Interviewer: The target is a DUF3630 family protein from Dyella, and the binder is a nanobody.
Target, numbered from 1 along the chain shown: MEQFVVRSAVASSDRPTLKFLGDHRAPGFPGVLAILEGRLSGFRTSGSWPAPDDFLWTCSYDGGSFELSDDWGGLFILPLSAAERVLDEVSEALVASGSFERTTEND
Starting nanobody, numbered the same way: EVQLVESGGGVVQPGGSLRLSCVASRIISRLLLMAWYRQTPGNQRDWLATIDSDDETQYADSVKGRFTVSRDNAKNTVYLQMNSLRPEDTALYYCRDSYTNYWGQGTLVTVSS

The predicted pose of the binder on its target:
């Protein structure tokens, strides 16, 4: 079972973020986009490649919009609209899939 | 369960060419973002090339100009054409579906004189 945390907004931002723990590019790590496509109503996505092996997926669904940022530094969900709703509903979808659990951030 | 199968690896002399194939199962019918990686013993998998659903491609500097990624949607297959092969290209080559994070088992390429 893989884990994620929801982080408080940084000092210059009023949005929280979601970070996946573990090695998100390892074989066997669950496919986050495929999970969300199956569980979020109205899900759509498009990709962009801001650098050679950095992937940014712009996602929308009936509850709001977010980015999935995938690079060697980590895998993150970054809300674009309705941040609390998006992170709550995304968290619920990830947990309901049976592939992820929410945990608390350790210092 | 195997969702991606690489093939086409083998032994080749320096300067030679090989074409790798990655056949995706029908479950991966969209091929939204497919990538090739390689791995040598003791190292992490190195990204080589990416092709998206619009046939836009990107390449790592180490292979640009020598490797070409392409696809055949009718066969649900992605290819890596490797030209001007060098001994340092010796590795286990993998394809990955970035949308699902499925990986193939790899196909071995050995470049030796």
């Amino acid at each position: 079972m893989e884990q994620f945390v929801v982080r408080s907004a940084v000092a210059s931002s009023d949005r929280p973020t979601l970070k996946f723990l573990g090695d998100h590019r390892a074989p066997g790590f669950p496919g986050v986009l495929a999970i969300l496509e199956g569980r979020l109503s109205g899900f759509r996505t498009s990709g962009s490649w801001p650098a050679p092996d950095d992937f940014l997926w712009t996602c929308s669904y009936d509850g709001g919009s977010f980015e999935l940022s995938d690079d060697w530094g980590g895998l993150f969900i970054l809300p674009l609209s309705a941040a609390e709703r998006v992170l709550d509903e995304v968290s619920e979808a990830l947990v309901a899939s049976g592939s992820f659990e929410r945990t608390t951030e350790n210092d | 369960e195997v969702q991606l199968v690489e093939s086409g690896g083998g032994v080749v002399q320096p300067g030679g060419s090989l074409r790798l194939s990655c056949v995706a199962s029908r479950i991966i019918s969209r091929l939204l973002l497919m990538a090739w990686y390689r791995q040598t013993p003791g190292n992490q998998r190195d990204w080589l090339a990416t092709i998206d659903s619009d046939d836009e491609t990107q390449y790592a500097d180490s292979v640009k100009g020598r490797f070409t990624v392409s696809r055949d949607n009718a066969k649900n297959t992605v290819y890596l054409q490797m030209n001007s092969l060098r001994p340092e290209d010796t590795a286990l080559y993998y394809c990955r579906d970035s949308y699902t994070n499925y990986w193939g088992q790899g196909t071995l390429v050995t470049v030796s004189s």
All structures here are computed, and every change in binding is a prediction, not a measurement.

Interviewer: The first step is Thr100→Val, in CDR3. The parent, meaning the best design so far, has Thr100 only lightly touching the target's Phe29, Pro30 and Gly31. Any binding penalty from this replacement?

Designer: Yes, a plain predicted penalty, so the parent stays. The model gives no trustworthy placement for the variant. Valine is close to threonine in size but lacks its hydroxyl, so lost polarity may matter, though such light contacts don't really explain the result.

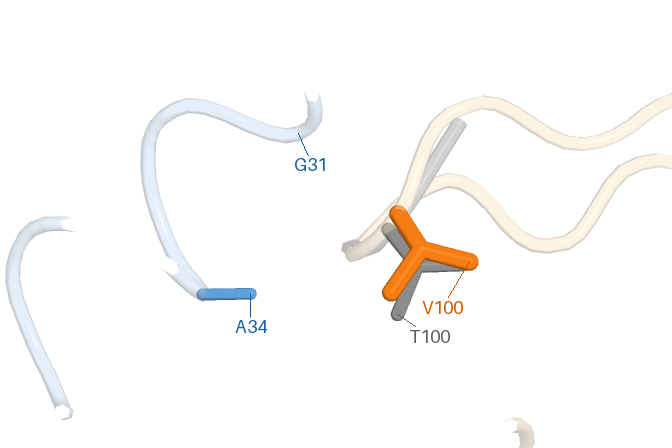
Binder Thr100→Val beside target Gly31 and Ala34, with the old side chain gray, the new one orange and the target's residues blue. Each close-up shows one of several predicted models, with close polar atoms joined by dashes; the description keeps to bonds found in a majority of the models.

Interviewer: The next step pairs Leu33→Phe with Thr100→Trp. Leu33, in CDR1, lies against the target's Trp49, Phe55 and Trp57; Thr100 has the same light contacts as before. Does the pair disrupt the binder's association with the target?

Designer: Yes, association is predicted to be weaker, and the parent is kept. With no reliable pose, new contacts can't be described. Both side chains grow, so crowding is a possible cause, but the step can't say which one is at fault.

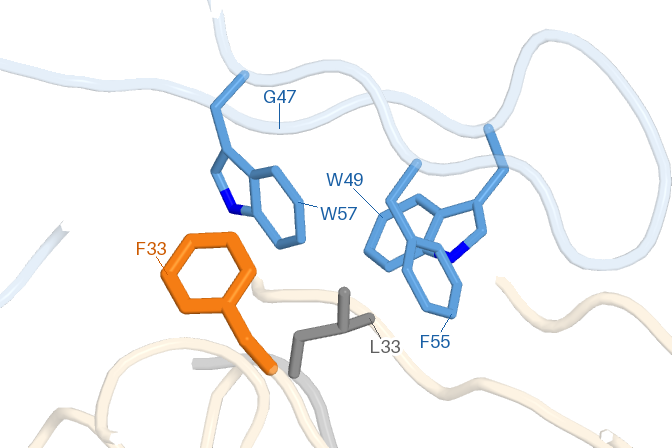
Binder Leu33→Phe near target Gly47, Trp49, Phe55 and Trp57.

Interviewer: Now Gln58→Lys in CDR2 and Tyr99→Phe in CDR3. Gln58 rests on the target's Trp49. Tyr99 covers Leu33, Ala34, Thr45 and Trp57 and hydrogen-bonds to Glu37. Is this bad news for binding?

Designer: It's bad news by prediction, plainly so, and the parent stands. The variant's pose is too uncertain to read. Phenylalanine keeps an aromatic ring but lacks the hydroxyl needed for tyrosine's bond to Glu37, which may contribute. The lysine could equally be responsible.

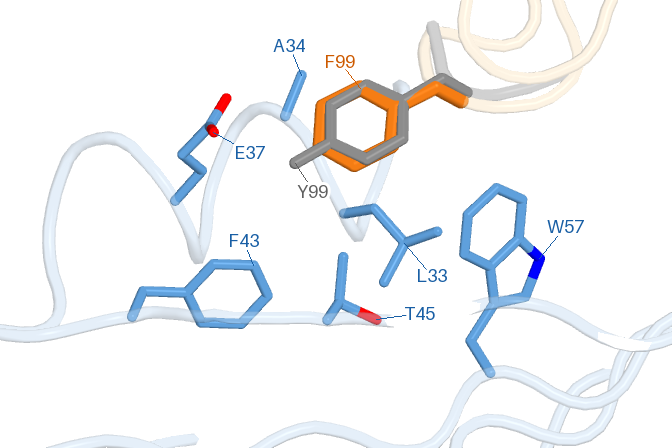
Binder Tyr99→Phe near target Leu33, Ala34, Glu37, Phe43, Thr45 and Trp57.

Interviewer: Four replacements come next: Leu33→Tyr, Ser98→Pro, Tyr99→Asn and Asn101→His. Leu33 and Tyr99 have the contacts already described. Ser98 grazes the target's Phe55, and the Asn101 side chain hydrogen-bonds to the backbone of Ala26 and Phe29. Any penalty?

Designer: A large one is predicted, and the parent is unchanged. No dependable interface emerges. Asparagine at 99 gives up tyrosine's aromatic surface, a likely part of the loss, but four simultaneous changes can't be separated.

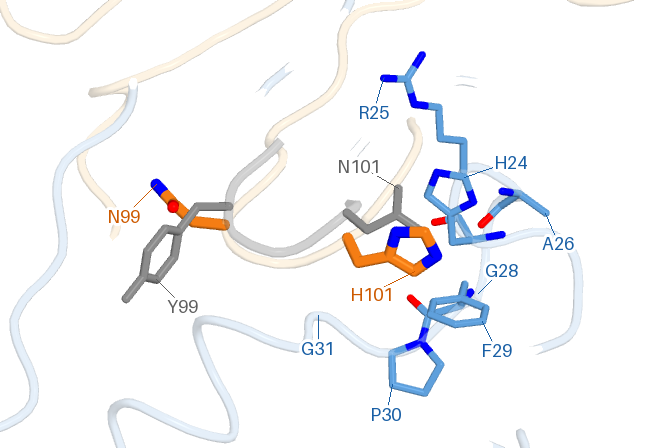
Binder Asn101→His and Tyr99→Asn, laid onto the earlier design's pose, near target His24, Arg25, Ala26, Gly28, Phe29, Pro30 and Gly31.

Interviewer: Another group of four: Arg30→Tyr, Gln58→Val, Tyr99→Ile and Asn101→Leu. Arg30, in CDR1, forms a salt bridge with the target's Glu37, while the other three keep the roles already given. Is association disrupted?

Designer: Severely, according to the prediction, so the parent remains. The model settles on no clear arrangement. Isoleucine at 99 has neither tyrosine's ring nor its hydroxyl, which may hurt, but the step doesn't isolate that or condemn the other three.

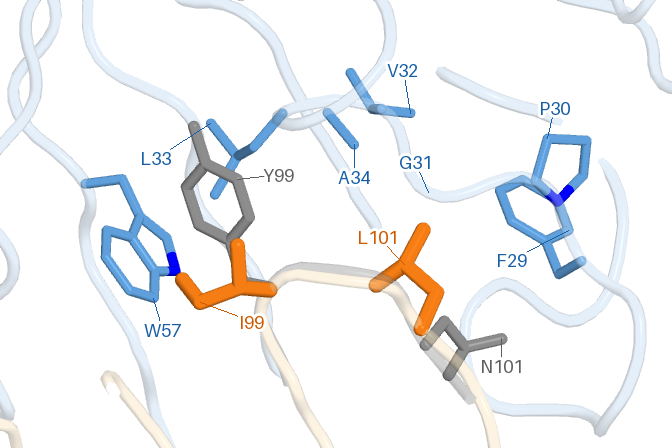
Binder Tyr99→Ile and Asn101→Leu, laid onto the earlier design's pose, near target Phe29, Pro30, Gly31, Val32, Leu33, Ala34 and Trp57.

Interviewer: This step combines Leu33→Asp, Asp52→Asn, Ser98→Phe and Tyr99→Trp. Asp52, in CDR2, sits against the target's Trp49; the other three old residues are as described. Is this bad news?

Designer: No, it's good news: binding is predicted to improve, and this variant becomes the parent. Asp33 now hydrogen-bonds to Trp57 and rests on it, and Asn52 stays against Trp49. Phe98 covers Phe55 and Trp57. Trp99 reaches Leu33, Glu37, Phe43 and Thr45, and its backbone bonds to that of Ala34. Thr100 gains a backbone-to-backbone bond with Gly31. The added aromatic surface probably helps, but the credit can't be divided.

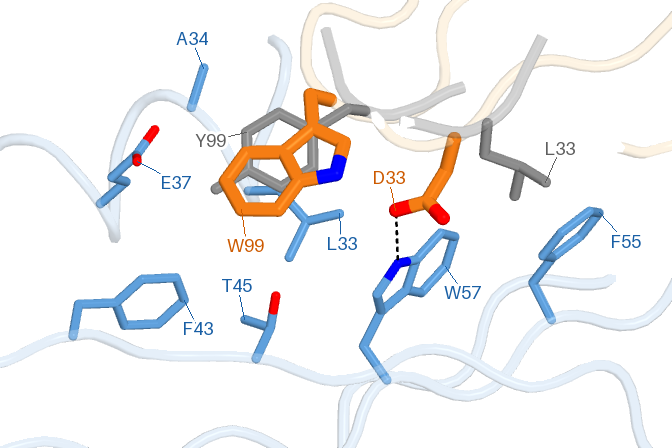
Binder Tyr99→Trp and Leu33→Asp near target Leu33, Ala34, Glu37, Phe43, Thr45, Phe55 and Trp57.

Interviewer: Gln58→Val now appears alone. Gln58 lies against the target's Trp49. Does losing that polar side chain bring a penalty?

Designer: None; it's a predicted bonus, and the variant is the new parent. Val58 nestles against Pro50, Ala51 and Pro52, a nonpolar patch that likely suits a nonpolar side chain better. Nearby, Asp33 also touches Phe55, Thr50 touches Pro50, and Asn52 hydrogen-bonds to Ser48. Because nothing else changes, this gain belongs to valine.

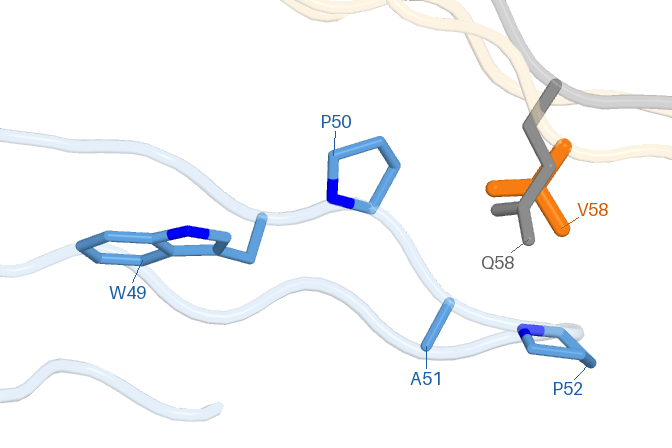
Binder Gln58→Val near target Trp49, Pro50, Ala51 and Pro52.

Interviewer: Next are Ile51→Leu, in CDR2, and Asn101→Tyr. Ile51 has no steady contact with the target; Asn101 still bonds to the backbone of Ala26 and Phe29. Is association disturbed?

Designer: No, it's predicted to be about the same, so the parent isn't replaced. Leu51 just reaches Phe55. Tyr101 covers Phe29, Pro30, Gly31 and Leu75 and hydrogen-bonds to Asp70. Elsewhere, Tyr37 bonds to Asp53 and Arg96 to the backbone of His24. The new contacts may simply offset the lost asparagine bonds.

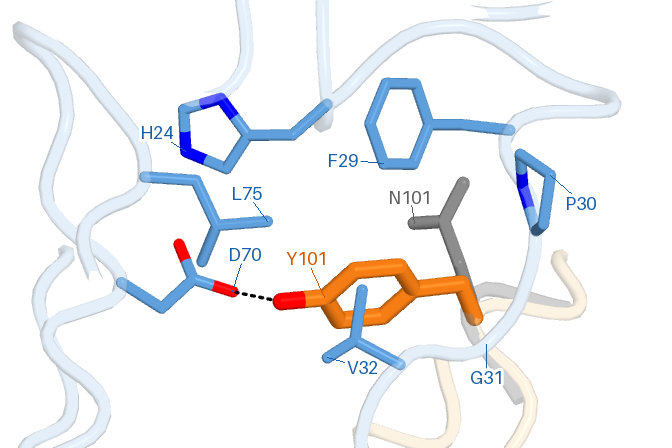
Binder Asn101→Tyr near target His24, Phe29, Pro30, Gly31, Val32, Asp70 and Leu75.

Interviewer: Here come Arg30→Trp, Asp33→Thr, Val58→Ile and Asn101→Val. In the parent, Arg30 pairs with Glu37, Asp33 bonds to Trp57 and touches Phe55 and Trp57, Val58 sits on the proline-rich patch, and Asn101 holds its backbone bonds. Bad news for binding?

Designer: Very bad news, by prediction, and the parent carries on. There is no trustworthy pose to inspect. Valine at 101 can't make asparagine's side-chain hydrogen bonds, a plausible contributor, but the four effects are tangled together.

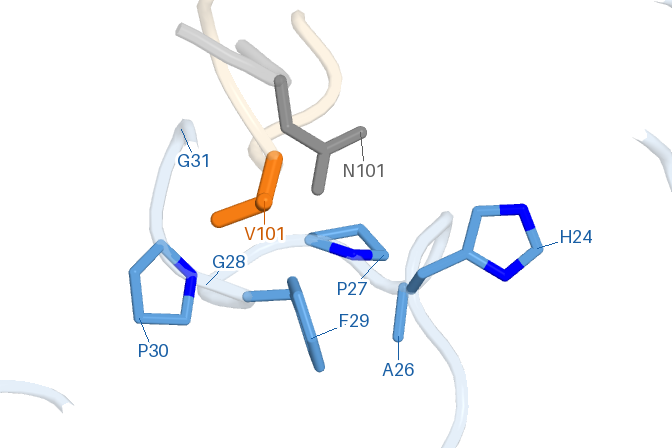
Binder Asn101→Val, laid onto the earlier design's pose, near target His24, Ala26, Pro27, Gly28, Phe29, Pro30 and Gly31.

Interviewer: Two CDR2 replacements follow: Asp54→Gly and Glu56→Ile. Asp54 makes no steady contact, and Glu56 only brushes the target's Ser48 and Pro50. Any penalty?

Designer: No, a gain is predicted, and this becomes the parent. Gly54 still touches nothing steadily, while Ile56 settles against Pro50. A nonpolar side chain probably suits that proline better than a charged one, though the share owed to Gly54 is unknown.

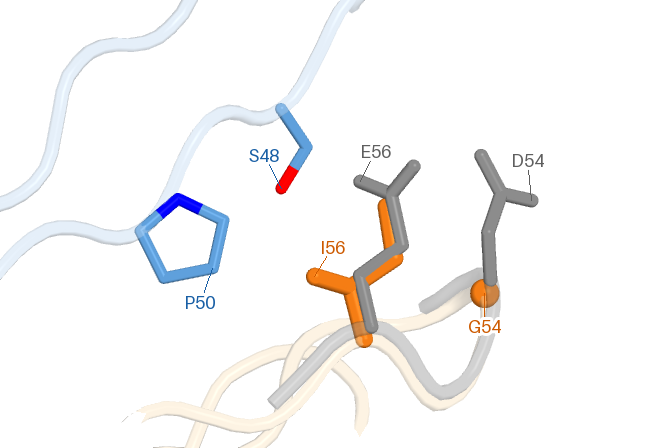
Binder Glu56→Ile and Asp54→Gly near target Ser48 and Pro50.

Interviewer: Now Asp33→Leu, Asn52→Asp, Ile56→Gly and Trp99→Asn. Asp33 bonds to Ser48 and Trp57 and rests on Phe55 and Trp57. Asn52 bonds to the backbone of Ser48 and touches Pro50 and Phe55. Ile56 meets Pro50, and Trp99 keeps its broad contacts. Does this disrupt association?

Designer: Yes, by a wide predicted margin; the parent holds. The variant's interface can't be resolved. Asparagine is far smaller than tryptophan and not aromatic, which probably costs contact at 99, but the other three changes may matter too.

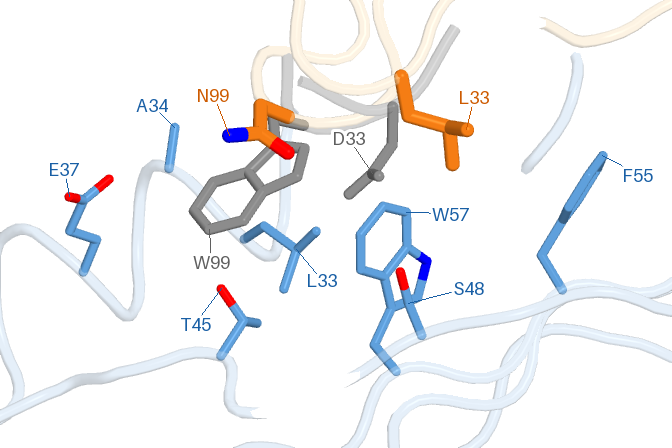
Binder Trp99→Asn and Asp33→Leu near target Leu33, Ala34, Glu37, Thr45, Ser48, Phe55 and Trp57.

Interviewer: The next step has Ile56→Tyr, Val58→Ile, Arg96→Glu and Trp99→Tyr. Arg96, in CDR3, forms a salt bridge with the target's Asp70 and lies against Arg25, despite their like charges. The other three are as in the parent just described, with Val58 on Pro50, Ala51 and Pro52. Bad news?

Designer: Yes, the predicted loss is large, and the parent stays in place. No firm pose is available. Glutamate reverses the charge at 96 and can't keep the salt bridge with Asp70, a likely factor among four.

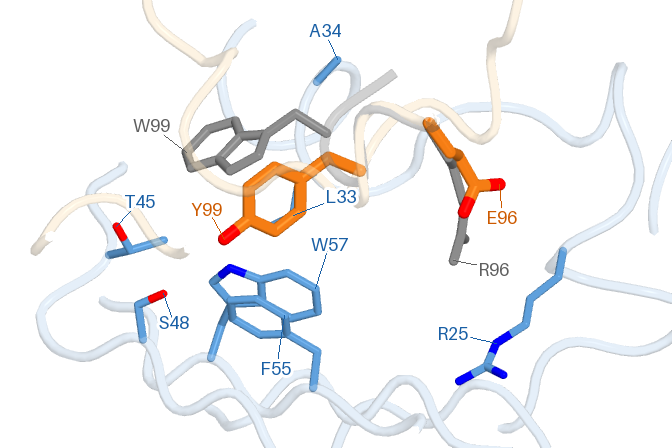
Binder Trp99→Tyr and Arg96→Glu, laid onto the earlier design's pose, near target Arg25, Leu33, Ala34, Thr45, Ser48, Phe55 and Trp57.

Interviewer: Arg30→Ser and Asp55→Gly are tried together. In the current parent, neither Arg30 nor Asp55, which is in CDR2, has a steady target contact. Is there a penalty?

Designer: None, and no bonus either: predicted binding is about the same, and the parent is retained. Ser30 and Gly55 make no steady contacts either, which fits the flat result.

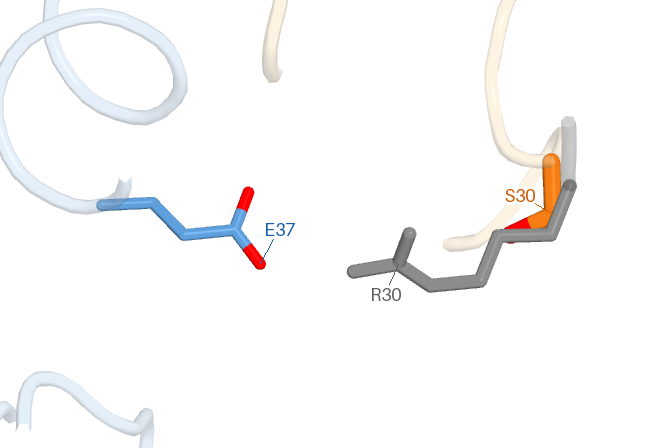
Binder Arg30→Ser near target Glu37.

Interviewer: What about Asn52→Tyr with Phe98→Met? Asn52 has its Ser48 backbone bond and its contacts with Pro50 and Phe55; Phe98 covers Phe55, Trp57 and Asp70. Is association disrupted?

Designer: Badly, the prediction says, so the parent is kept. Tyr52 keeps the Ser48 bond and touches Gly47, Ser48, Trp49 and Trp57. Met98 still meets Phe55 and Trp57. However, Asp33 loses Phe55, Trp47 loses Pro52 and Thr50 loses Pro50. The bulkier tyrosine may be displacing its neighbors, though methionine could share the blame.

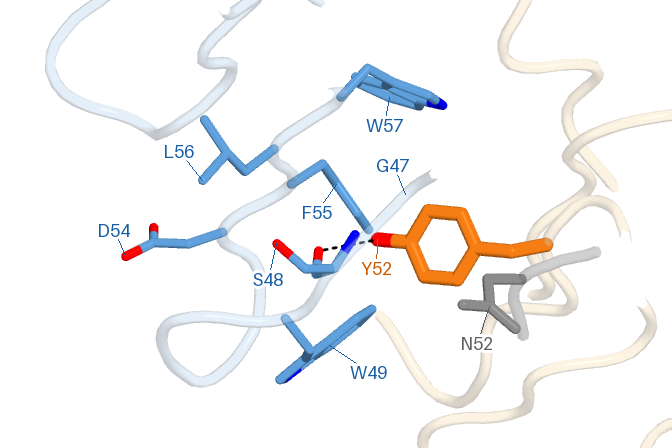
Binder Asn52→Tyr near target Gly47, Ser48, Trp49, Asp54, Phe55, Leu56 and Trp57.

Interviewer: Then Thr50→Tyr, Val58→Met, Phe98→Arg and Trp99→Lys. Thr50, in CDR2, touches the target's Pro50 and Phe55; the others have their parent contacts. Is this bad news?

Designer: It is, with a large predicted loss, and the parent is unchanged. The model offers no secure placement. Two positive side chains replace two aromatic ones facing a largely nonpolar surface, a likely problem, but not one this step isolates.

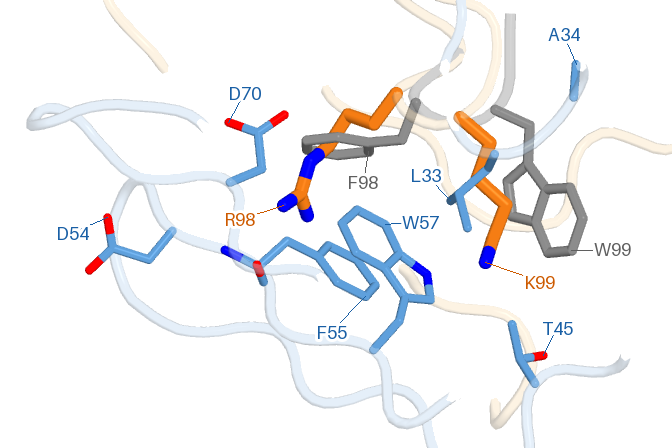
Binder Trp99→Lys and Phe98→Arg, laid onto the earlier design's pose, near target Leu33, Ala34, Thr45, Asp54, Phe55, Trp57 and Asp70.

Interviewer: Consider Asp33→Ala, Phe98→Pro, Trp99→Gly and Thr100→Ile. Asp33, Phe98 and Trp99 have their parent contacts, and Thr100 has its backbone bond with Gly31. Any penalty?

Designer: A heavy one is predicted, and the parent remains. Ala33 barely meets Ser48, Pro98 keeps Phe55 and Trp57, Gly99 only skims Val32, Leu33 and Trp57, and Ile100 touches Ala34. Asn52 loses Phe55. New contacts from Leu32 to Trp57 and Ala35 to Phe55, and a Tyr37 bond to Asp53, don't compensate. Glycine has no side chain to replace tryptophan's broad surface, probably one cause of several.

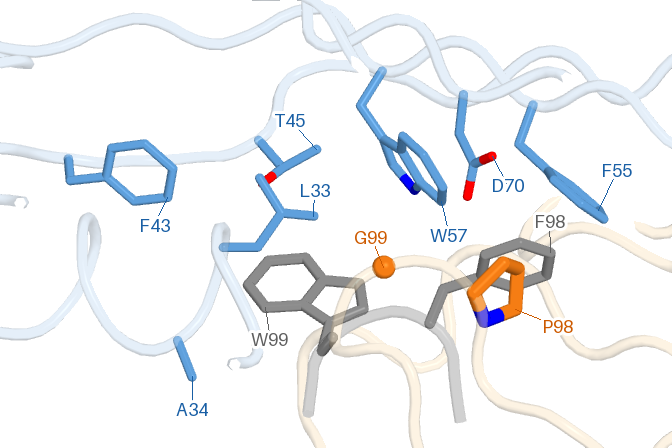
Binder Trp99→Gly and Phe98→Pro near target Leu33, Ala34, Phe43, Thr45, Phe55, Trp57 and Asp70.

Interviewer: Trp99→Phe is a single replacement. Trp99 covers the target's Leu33, Glu37, Phe43 and Thr45, and its backbone bonds to that of Ala34. Does the swap disrupt association?

Designer: Yes, it's predicted to be plainly weaker, so the parent stands. Phe99 reaches Leu33, Ala34 and Glu37, but loses Phe43, Thr45 and the backbone bond. Arg45 gains contact with Pro27. Phenylalanine's smaller aromatic surface is the likely reason, and here the loss does trace to position 99 alone.

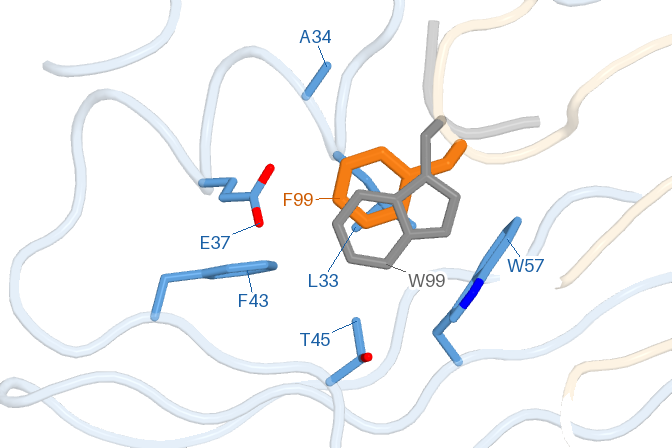
Binder Trp99→Phe near target Leu33, Ala34, Glu37, Phe43, Thr45 and Trp57.

Interviewer: Phe98→Ser and Trp99→Tyr change together, both from the parent contacts already given. Bad news for binding?

Designer: Yes, strongly so in the prediction, and the parent persists. The pose is too unsure to interpret. Serine is small and polar where phenylalanine covers Phe55 and Trp57, so lost nonpolar contact is a fair inference, with tyrosine's part unresolved.

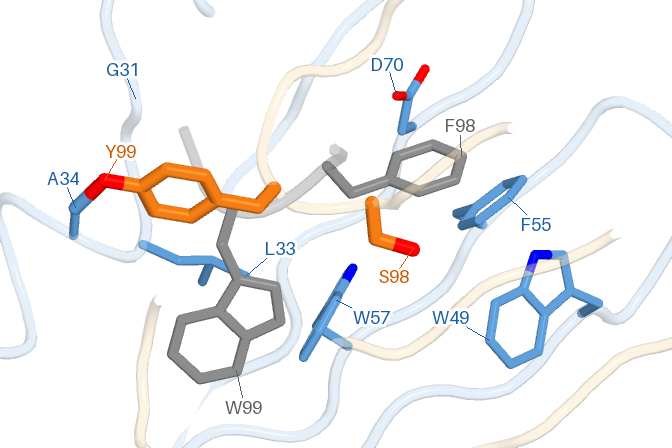
Binder Trp99→Tyr and Phe98→Ser near target Gly31, Leu33, Ala34, Trp49, Phe55, Trp57 and Asp70.

Interviewer: And Arg96→His with Phe98→Ile? Arg96 pairs with Asp70 and lies on Arg25; Phe98 covers Phe55, Trp57 and Asp70. Any penalty?

Designer: A large predicted penalty, leaving the parent as it was. His96 has no steady target contact, and Ile98 keeps only Phe55 and Trp57. Tyr37 gains a bond to Asp53, but Thr100 loses its backbone bond with Gly31. Losing the salt bridge probably matters, though isoleucine may contribute.

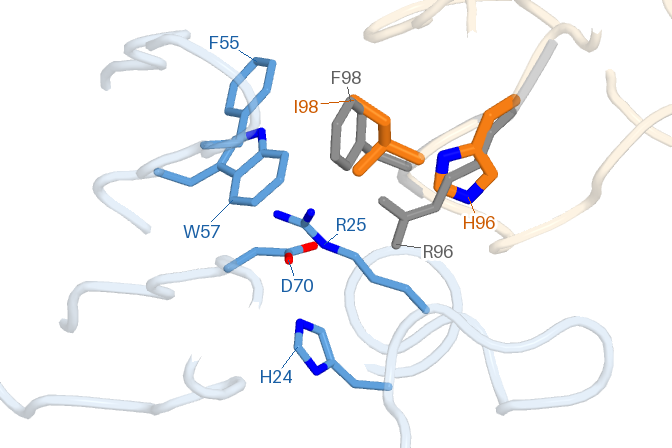
Binder Phe98→Ile and Arg96→His near target His24, Arg25, Phe55, Trp57 and Asp70.

Interviewer: Which design stands at the end?

Designer: The parent set by Asp54→Gly and Glu56→Ile, which also carries Leu33→Asp, Asp52→Asn, Gln58→Val, Ser98→Phe and Tyr99→Trp. It's predicted to bind far better than the start, with a confidently modelled interface.
Final design: EVQLVESGGGVVQPGGSLRLSCVASRIISRLLDMAWYRQTPGNQRDWLATINSGDITVYADSVKGRFTVSRDNAKNTVYLQMNSLRPEDTALYYCRDFWTNYWGQGTLVTVSS

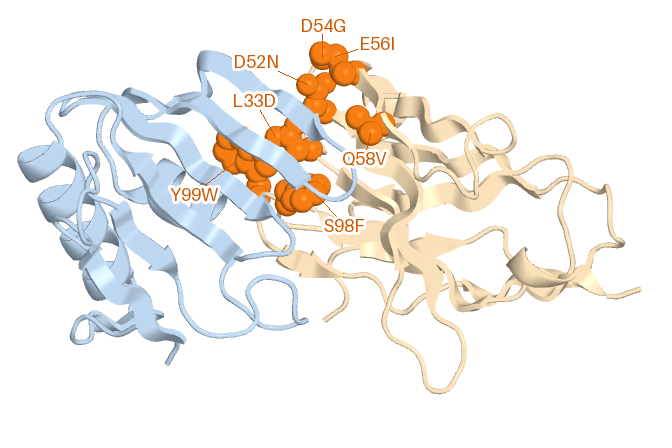
The whole final complex, with the target pale blue, the binder pale orange and the side chains that differ from the start as orange spheres.

Interviewer: So what does this target want from a binder?

Designer: The predictions favor a large aromatic at 99, above all tryptophan, over the target's Leu33, Glu37, Phe43 and Thr45. Phenylalanine alone is worse there, and asparagine, tyrosine, lysine and glycine all appear in failed combinations. Phenylalanine is favored at 98, against Phe55 and Trp57; every replacement tried for it fails, but always in company.

In CDR2, the proline-rich patch favors nonpolar side chains. Valine at 58 earns that on its own; isoleucine at 56 is supported only alongside Gly54. Asn52, bonded to Ser48, and Asp33, bonded to Ser48 and Trp57, look worth keeping, with less certainty because their replacements were never tested alone.

Keep a positive arginine at 96 to pair with Asp70, and threonine at 100, where valine alone is worse. Position 101 seems to accept asparagine or tyrosine, while 30 and 55 look tolerant in the final design. What the predictions advise against is shrinking the side chain at 99, putting charge at 98 or 99, or giving up the positive charge at 96.